Substitutions in a minibinder against isopentenyl-diphosphate Delta-isomerase

The target is isopentenyl-diphosphate Delta-isomerase: MKKKSDLLILVDEKDNILGYETKEKCHEGSGLLHRAFSIFIFNDKDELFIQKRSKAKLLWPRYWSNTCCSHPRIGESYIHGANRRLVEECGFETELKYLSKFHYSADYYSHGSENEICTIFSGKYNGDVQINPLEMEDFKWINLGVLHDQVKSSPGIFTPWFKLELNILNNL

The starting binder is: MSKLEKLIEELKELVEKNPDIKIKLSNDGDDRSISIHIPGGIDDSAAVSYQKVAAKIFKEMKKQ

Nothing here is measured, and all structures and effects on binding are computed predictions.

Candidate 1 makes Gly40Ala in a binder loop, where glycine grazes target Asp107 and Tyr109. Predicted affinity is about maintained relative to the starting binder, which remains the working design. Alanine packs against both residues, and binder His37 gains a hydrogen bond to target Asp107, without evident benefit.

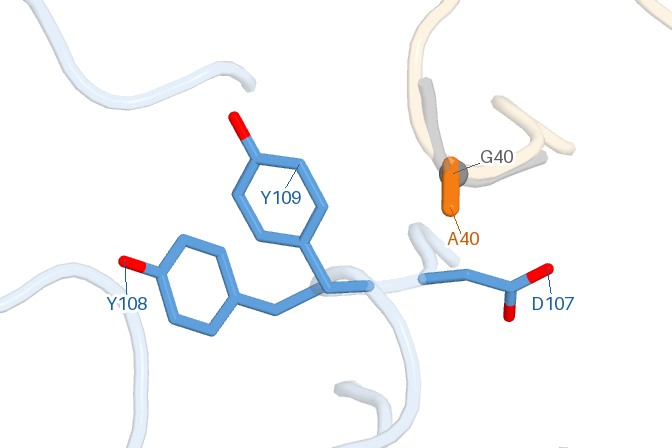
Gly40Ala beside target Asp107, Tyr108 and Tyr109, with the old residue gray, the new one orange and the target blue. Only one of the repeated predictions is pictured each time, with dashes for its possible hydrogen bonds; the text counts only contacts that most of the models share.

Candidate 2 is Ile38Ala + Asp44Phe + Gln51Val. Ile38, on the binder's second strand, pairs its backbone with target Ser105 and Asp107 and rests on Ala106. On the binder's second helix, Asp44 touches target Pro160 and forms a salt bridge with Lys163, while Gln51 packs and hydrogen-bonds with target Leu164 and Asn167. The variant is predicted to lose affinity. It cannot be placed reliably on the target, perhaps because three contact points change together.

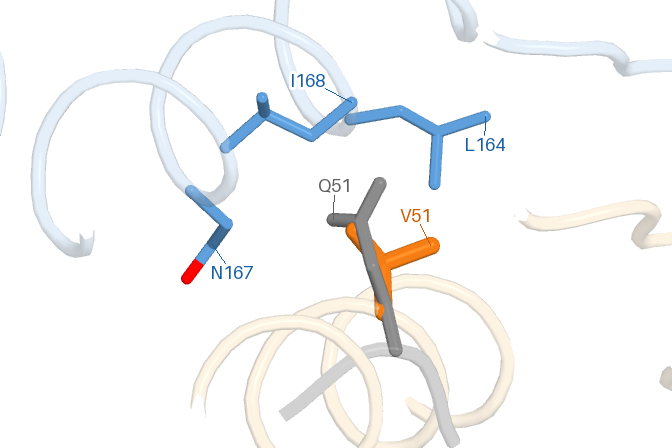
Gln51Val beside target Leu164, Asn167 and Ile168.

Candidate 3, Lys24Arg + Asp31Asn, alters strand residues that form salt bridges with target Glu13 and Lys14, respectively. With these substitutions, binding is expected to be comparable, and the working design stands. Arginine preserves the first bridge, whereas neutral asparagine makes no lasting contact, suggesting that the second is dispensable here.

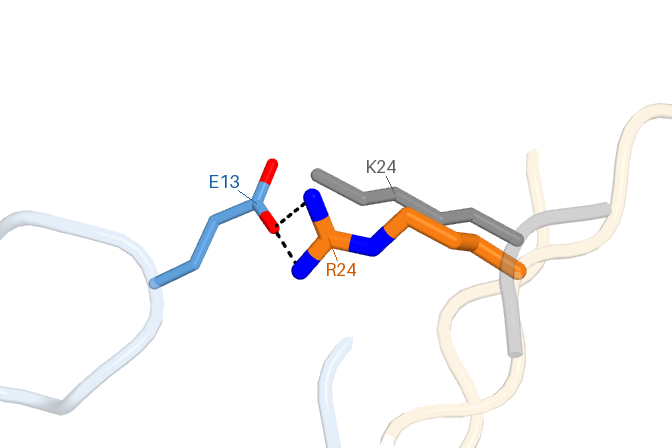
Lys24Arg beside target Glu13.

Candidate 4, Ile38Leu + Gln51Asn, changes the strand residue over target Ala106 and the helix residue against target Leu164 and Asn167. Modelled binding moves downward from the working design. No reliable bound arrangement emerges. Leucine favors strands less than isoleucine does, and asparagine has less reach than glutamine, so either could be responsible.

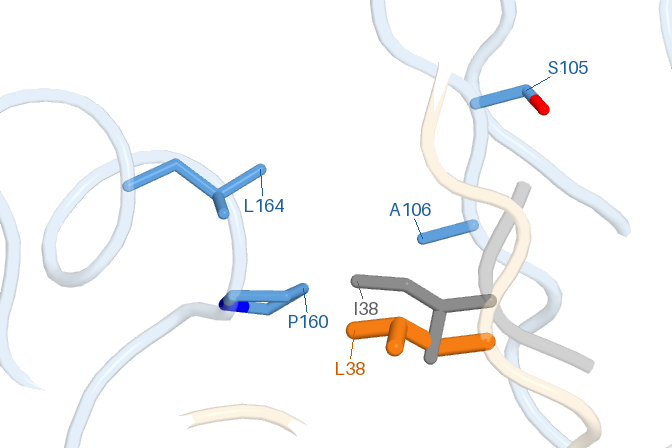
Ile38Leu beside target Ser105, Ala106, Pro160 and Leu164.

Candidate 5, His37Arg + Gln51Tyr, replaces a strand histidine hydrogen-bonded to target Ser105, along with the same helix glutamine. The pair is a predicted improvement and enters the working design. Arg37 forms a salt bridge with target Asp107, and Tyr51 lies against target Phe102, Leu164 and Ile168. Charge pairing and an aromatic ring covering a hydrophobic patch plausibly outweigh the lost hydrogen bonds, though their shares cannot be separated.

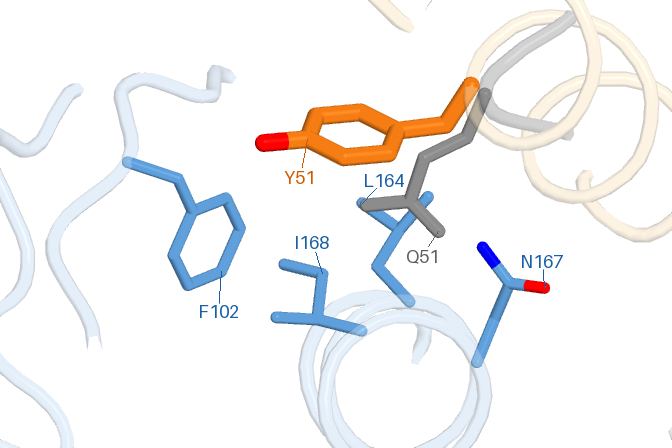
Gln51Tyr beside target Phe102, Leu164, Asn167 and Ile168.

Candidate 6 is Asp44Tyr + Lys52Ala, both on the second helix. Asp44 meets target Pro160 and Lys163, while Lys52 only brushes target Asn167. The prediction flags affinity as sharply down. The complex is too uncertain to assign contacts, but removing the charge partner of target Lys163 is a plausible cause.

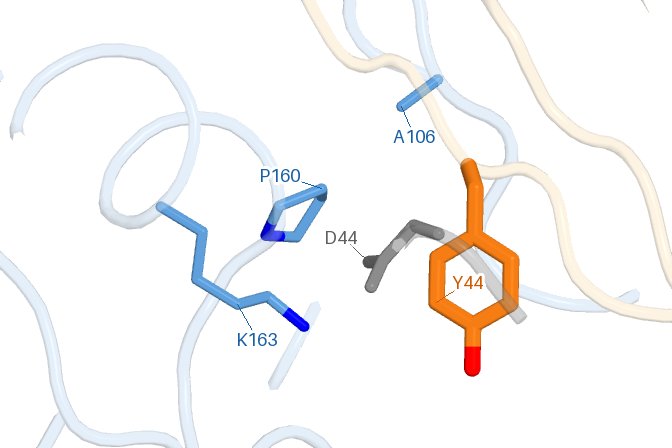
Asp44Tyr, overlaid on the earlier design's pose, beside target Ala106, Pro160 and Lys163.

Candidate 7 is Ile34Ser + Gly40Asn. Strand residue Ile34 lightly touches target His103, and the Gly40 backbone now hydrogen-bonds to target Asp107. Predicted affinity decreases greatly. The binder has no dependable placement. Serine may deprive the strand of hydrophobic support, or asparagine may fit the loop poorly.

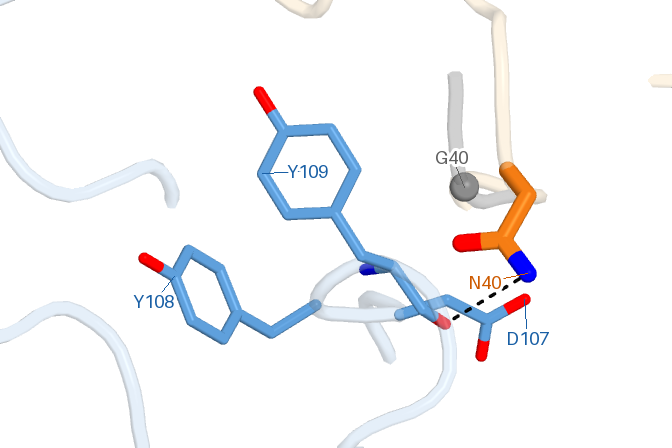
Gly40Asn beside target Asp107, Tyr108 and Tyr109.

Candidate 8, Ile36Met, changes a strand residue that contacts target Tyr104 and pairs with the backbone of Ser105. The variant loses affinity in the model. Its contacts are unresolved. Since methionine offers the same backbone groups, the shape and strand preference of beta-branched isoleucine probably matter.

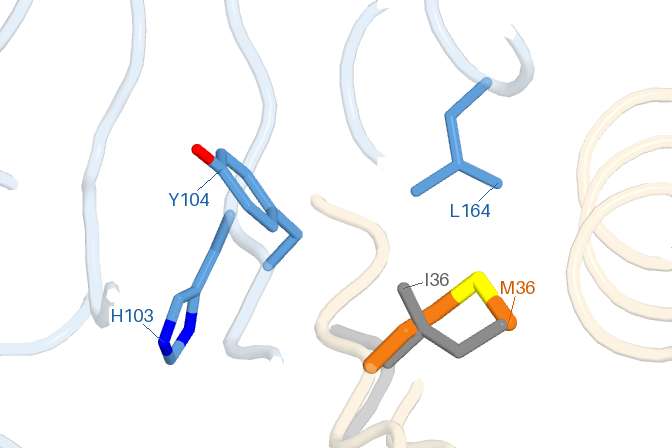
Ile36Met beside target His103, Tyr104 and Leu164.

Candidate 9 is Ile34Phe + Ile36Glu + Lys52Arg. Ile36 sits against target Tyr104, while the other two skim target His103 and Asn167. If all three are made, binding is expected to be far poorer. No trustworthy complex results. A carboxylate in the nonpolar setting of position 36 is a likely liability, although it is not tested alone.

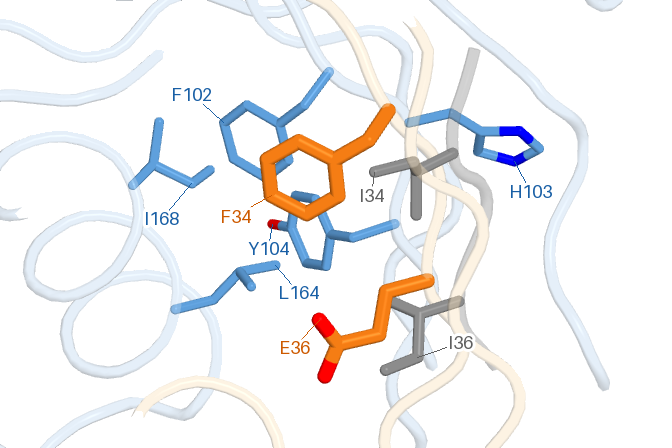
Ile36Glu + Ile34Phe beside target Phe102, His103, Tyr104, Leu164 and Ile168.

Candidate 10, Phe58Leu, changes a second-helix residue with no sustained target contact. Per the model, binding moves upward, and the working design takes Leu58. Leucine makes no lasting contact either, so the interface does not explain the gain. Packing within the binder may improve.

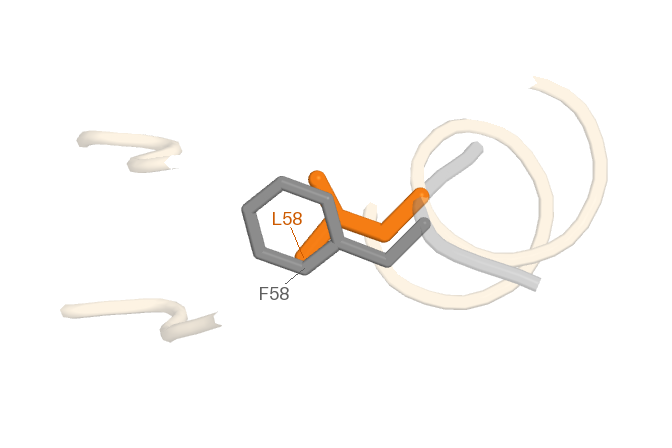
Phe58Leu, with no target residue near enough to draw.

Candidate 11 makes Asp44Tyr alone, replacing the aspartate that touches target Pro160 and pairs with Lys163. It is predicted to be a large setback. The bound arrangement is again uncertain, and this substitution could account for the result of candidate 6. The site seems to prefer a small acidic group to a bulky neutral ring.

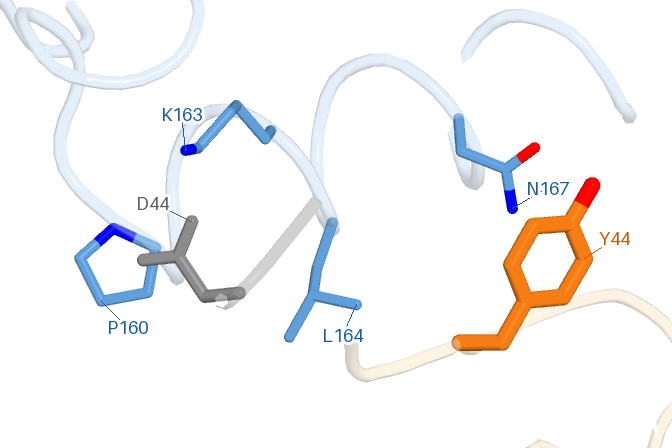
Asp44Tyr, overlaid on the earlier design's pose, beside target Pro160, Lys163, Leu164 and Asn167.

Candidate 12, Pro39Ala, changes a loop residue in marginal contact with target Asp107. Computed affinity registers a steep fall. No clear binding mode remains. Proline restricts the backbone and may hold the end of the neighboring strand in shape for pairing.

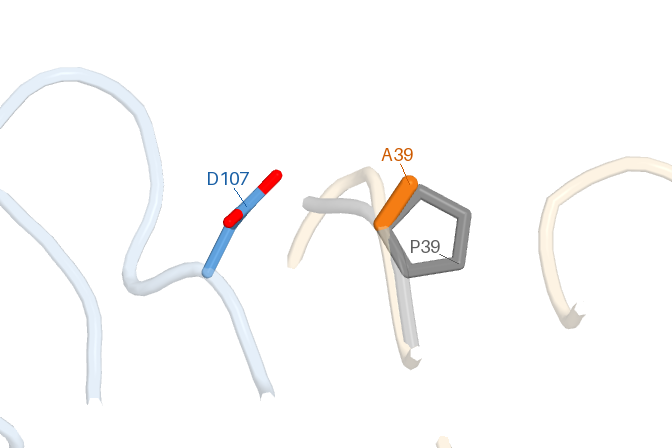
Pro39Ala beside target Asp107.

Candidate 13 is Arg37Pro + Ile38Val + Val48Ala. Arg37 bridges to target Asp107, Ile38 covers target Ala106, and helix residue Val48 nestles among target Lys163, Leu164 and Asn167. Predicted affinity decreases greatly against the working design. The new contacts cannot be established. Proline removes the charge and probably distorts the strand, while the two smaller side chains offer less packing surface.

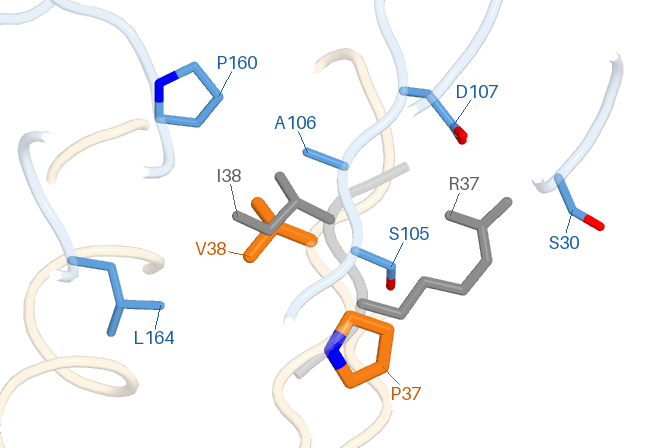
Ile38Val + Arg37Pro beside target Ser30, Ser105, Ala106, Asp107, Pro160 and Leu164.

Candidate 14 is Tyr50Met + Lys52Glu, on the second helix. Tyr50 has no stable target contact, and Lys52 leans on target Asn167. The variant gains predicted affinity and becomes the working design. Glu52 keeps that contact and adds a hydrogen bond to target Asn171, while Met50 stays off the interface. The bond may help, but it does not persist in later structures, and Met50 could contribute from within the binder.

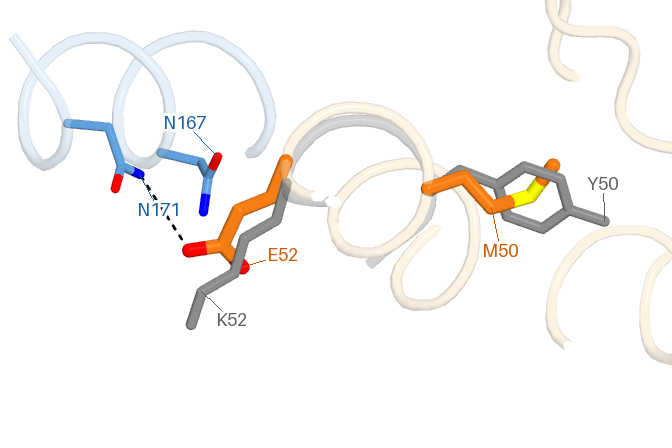
Lys52Glu + Tyr50Met, shown with target Asn167 and Asn171.

Candidate 15 is Asp20Gly + Asp31Glu + Val48Leu. Loop residue Asp20 has no regular partner, Asp31 pairs with target Lys14, and Val48 contacts target Lys163, Leu164 and Asn167. Modelled binding moves downward. Neither Gly20 nor Glu31 holds a contact, and the binder shifts, bringing Leu48 against target Val151, Lys152 and Lys163. Binder Ile36, Ile38 and Asp44 lose their packing with target Tyr104, Ala106 and Pro160, although other contacts form. Leucine may be too large for the original seat.

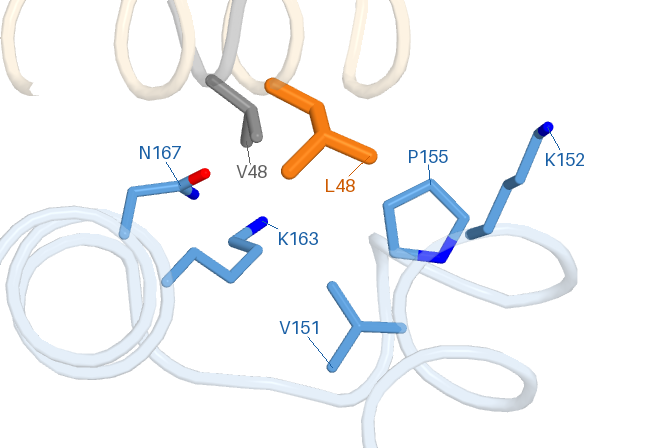
Val48Leu, with the old binder overlaid on the new pose, beside target Val151, Lys152, Pro155, Lys163 and Asn167.

Candidate 16, Asp31Glu + Gly40Ala, changes the partner of target Lys14 and the glycine that grazes target Asp107. The pair is a predicted setback. The salt bridge disappears, and Ala40 meets target Tyr109. Despite some new contacts, binder Ile36, Asp44 and Val48 come away from target Tyr104, Pro160 and Leu164. Gly40Ala alone is neutral in the starting binder, so the longer glutamate, or the combination in this background, may be at fault.

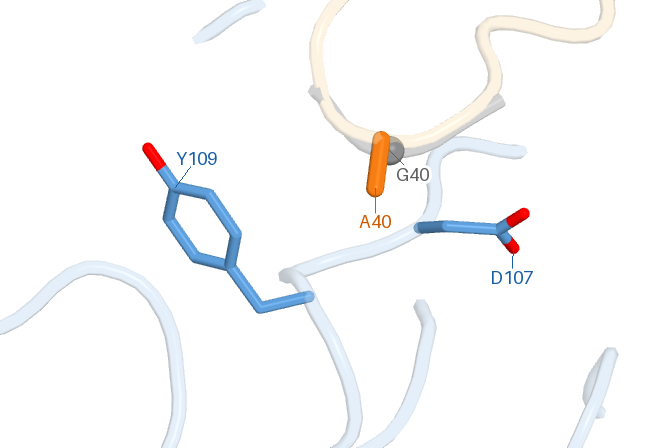
Gly40Ala beside target Asp107 and Tyr109.

Candidate 17, Asp31Glu + Arg32Lys + Gly40Ala, repeats that pair and also replaces a strand arginine without a regular target partner. It is predicted to be a severe setback. Glu31 scarcely reaches target Lys14, Ala40 contacts target Asp107 and Tyr109, and the packing of binder Ile36 and Asp44 with target Tyr104 and Pro160 is again lost. Lys32 stays off the interface, and the contacts do not clearly explain the larger drop.

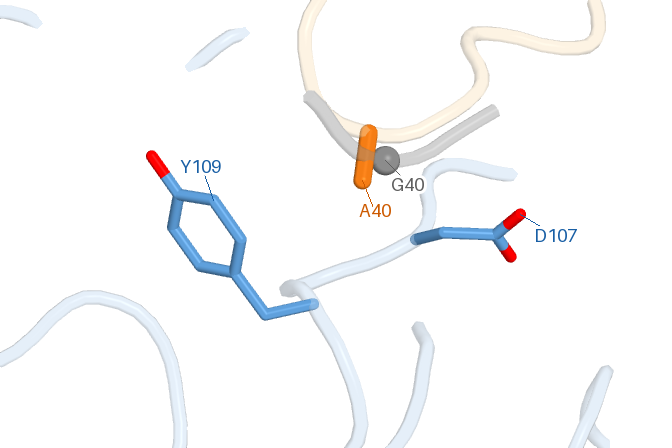
Gly40Ala, shown with target Asp107 and Tyr109.

Candidate 18, Ile8Leu + Leu14Lys + Ile42Ser, changes two residues in the binder's first helix and one in a loop, none in sustained contact with the target. Computed affinity registers a rise, and all three join the working design. The new residues also lack lasting contacts, so any benefit is presumably indirect, perhaps through the fold or a more polar surface.

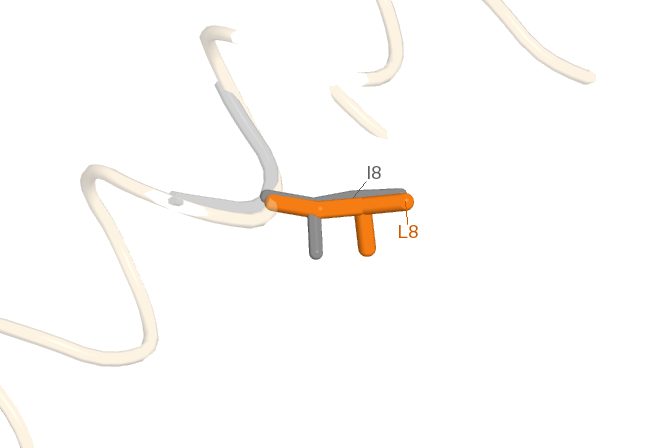
Ile8Leu, with no target residue near enough to draw.

Candidate 19, Ile38Phe + Glu52Asp, changes the residues resting on target Ala106 and Asn167. Predicted affinity decreases. Phe38 keeps the strand pairing and extends to target Pro160 and Leu164, Asp52 hydrogen-bonds to target Asn171, and binder Arg37 adds contacts with target Ser30 and Ser105. However, binder Gly40 loses its hydrogen bond to target Asp107. The ring may strain the adjoining loop, though its effect is not isolated.

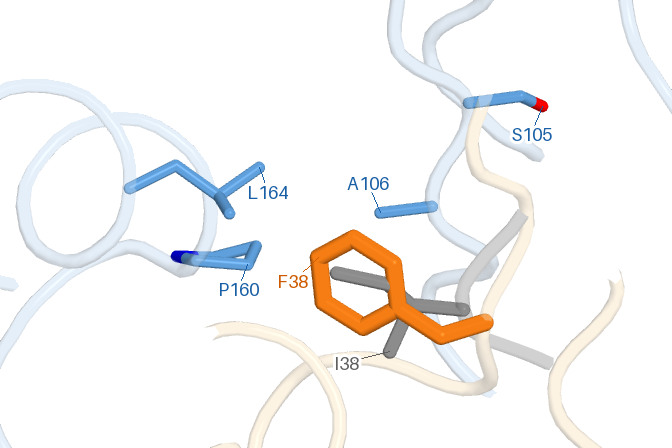
Ile38Phe beside target Ser105, Ala106, Pro160 and Leu164.

The best design is candidate 18, predicted to bind far better than the starting binder and with a confidently modelled interface. It carries Ile8Leu + Leu14Lys + His37Arg + Ile42Ser + Tyr50Met + Gln51Tyr + Lys52Glu + Phe58Leu.

Its sequence is: MSKLEKLLEELKEKVEKNPDIKIKLSNDGDDRSISIRIPGGSDDSAAVSMYEVAAKILKEMKKQ

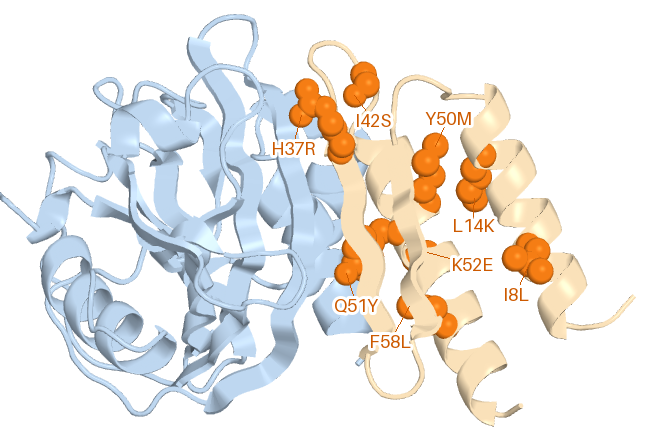
The whole final complex, with the target pale blue, the binder pale orange and side chains that differ from the start as orange spheres.

The predictions favor a binder strand that pairs with the target backbone from His103 to Asp107. On the binder, this means Ser35 against target His103, isoleucines at 36 and 38 over target Tyr104 and Ala106, and arginine at 37 opposite target Asp107, followed by a loop that keeps Pro39 and a small residue at 40. On the binder helix, they favor aspartate at 44 beside target Pro160 and Lys163, a compact valine at 48, tyrosine at 51 over target Phe102, Leu164 and Ile168, and glutamate at 52 near target Asn167. The support for binder positions 37, 51 and 52 comes from paired substitutions. Binder Lys24 and Asp31 add salt bridges to target Glu13 and Lys14, and positions away from the interface, such as Leu58, can also improve predicted binding.

The clearest substitutions to avoid are Asp44Tyr, Pro39Ala and Ile36Met, each unfavorable alone in the predictions. Combinations that replace Ile34 or Ile38, resize Val48 or put glutamate at 31 also fare poorly, even where they create new contacts.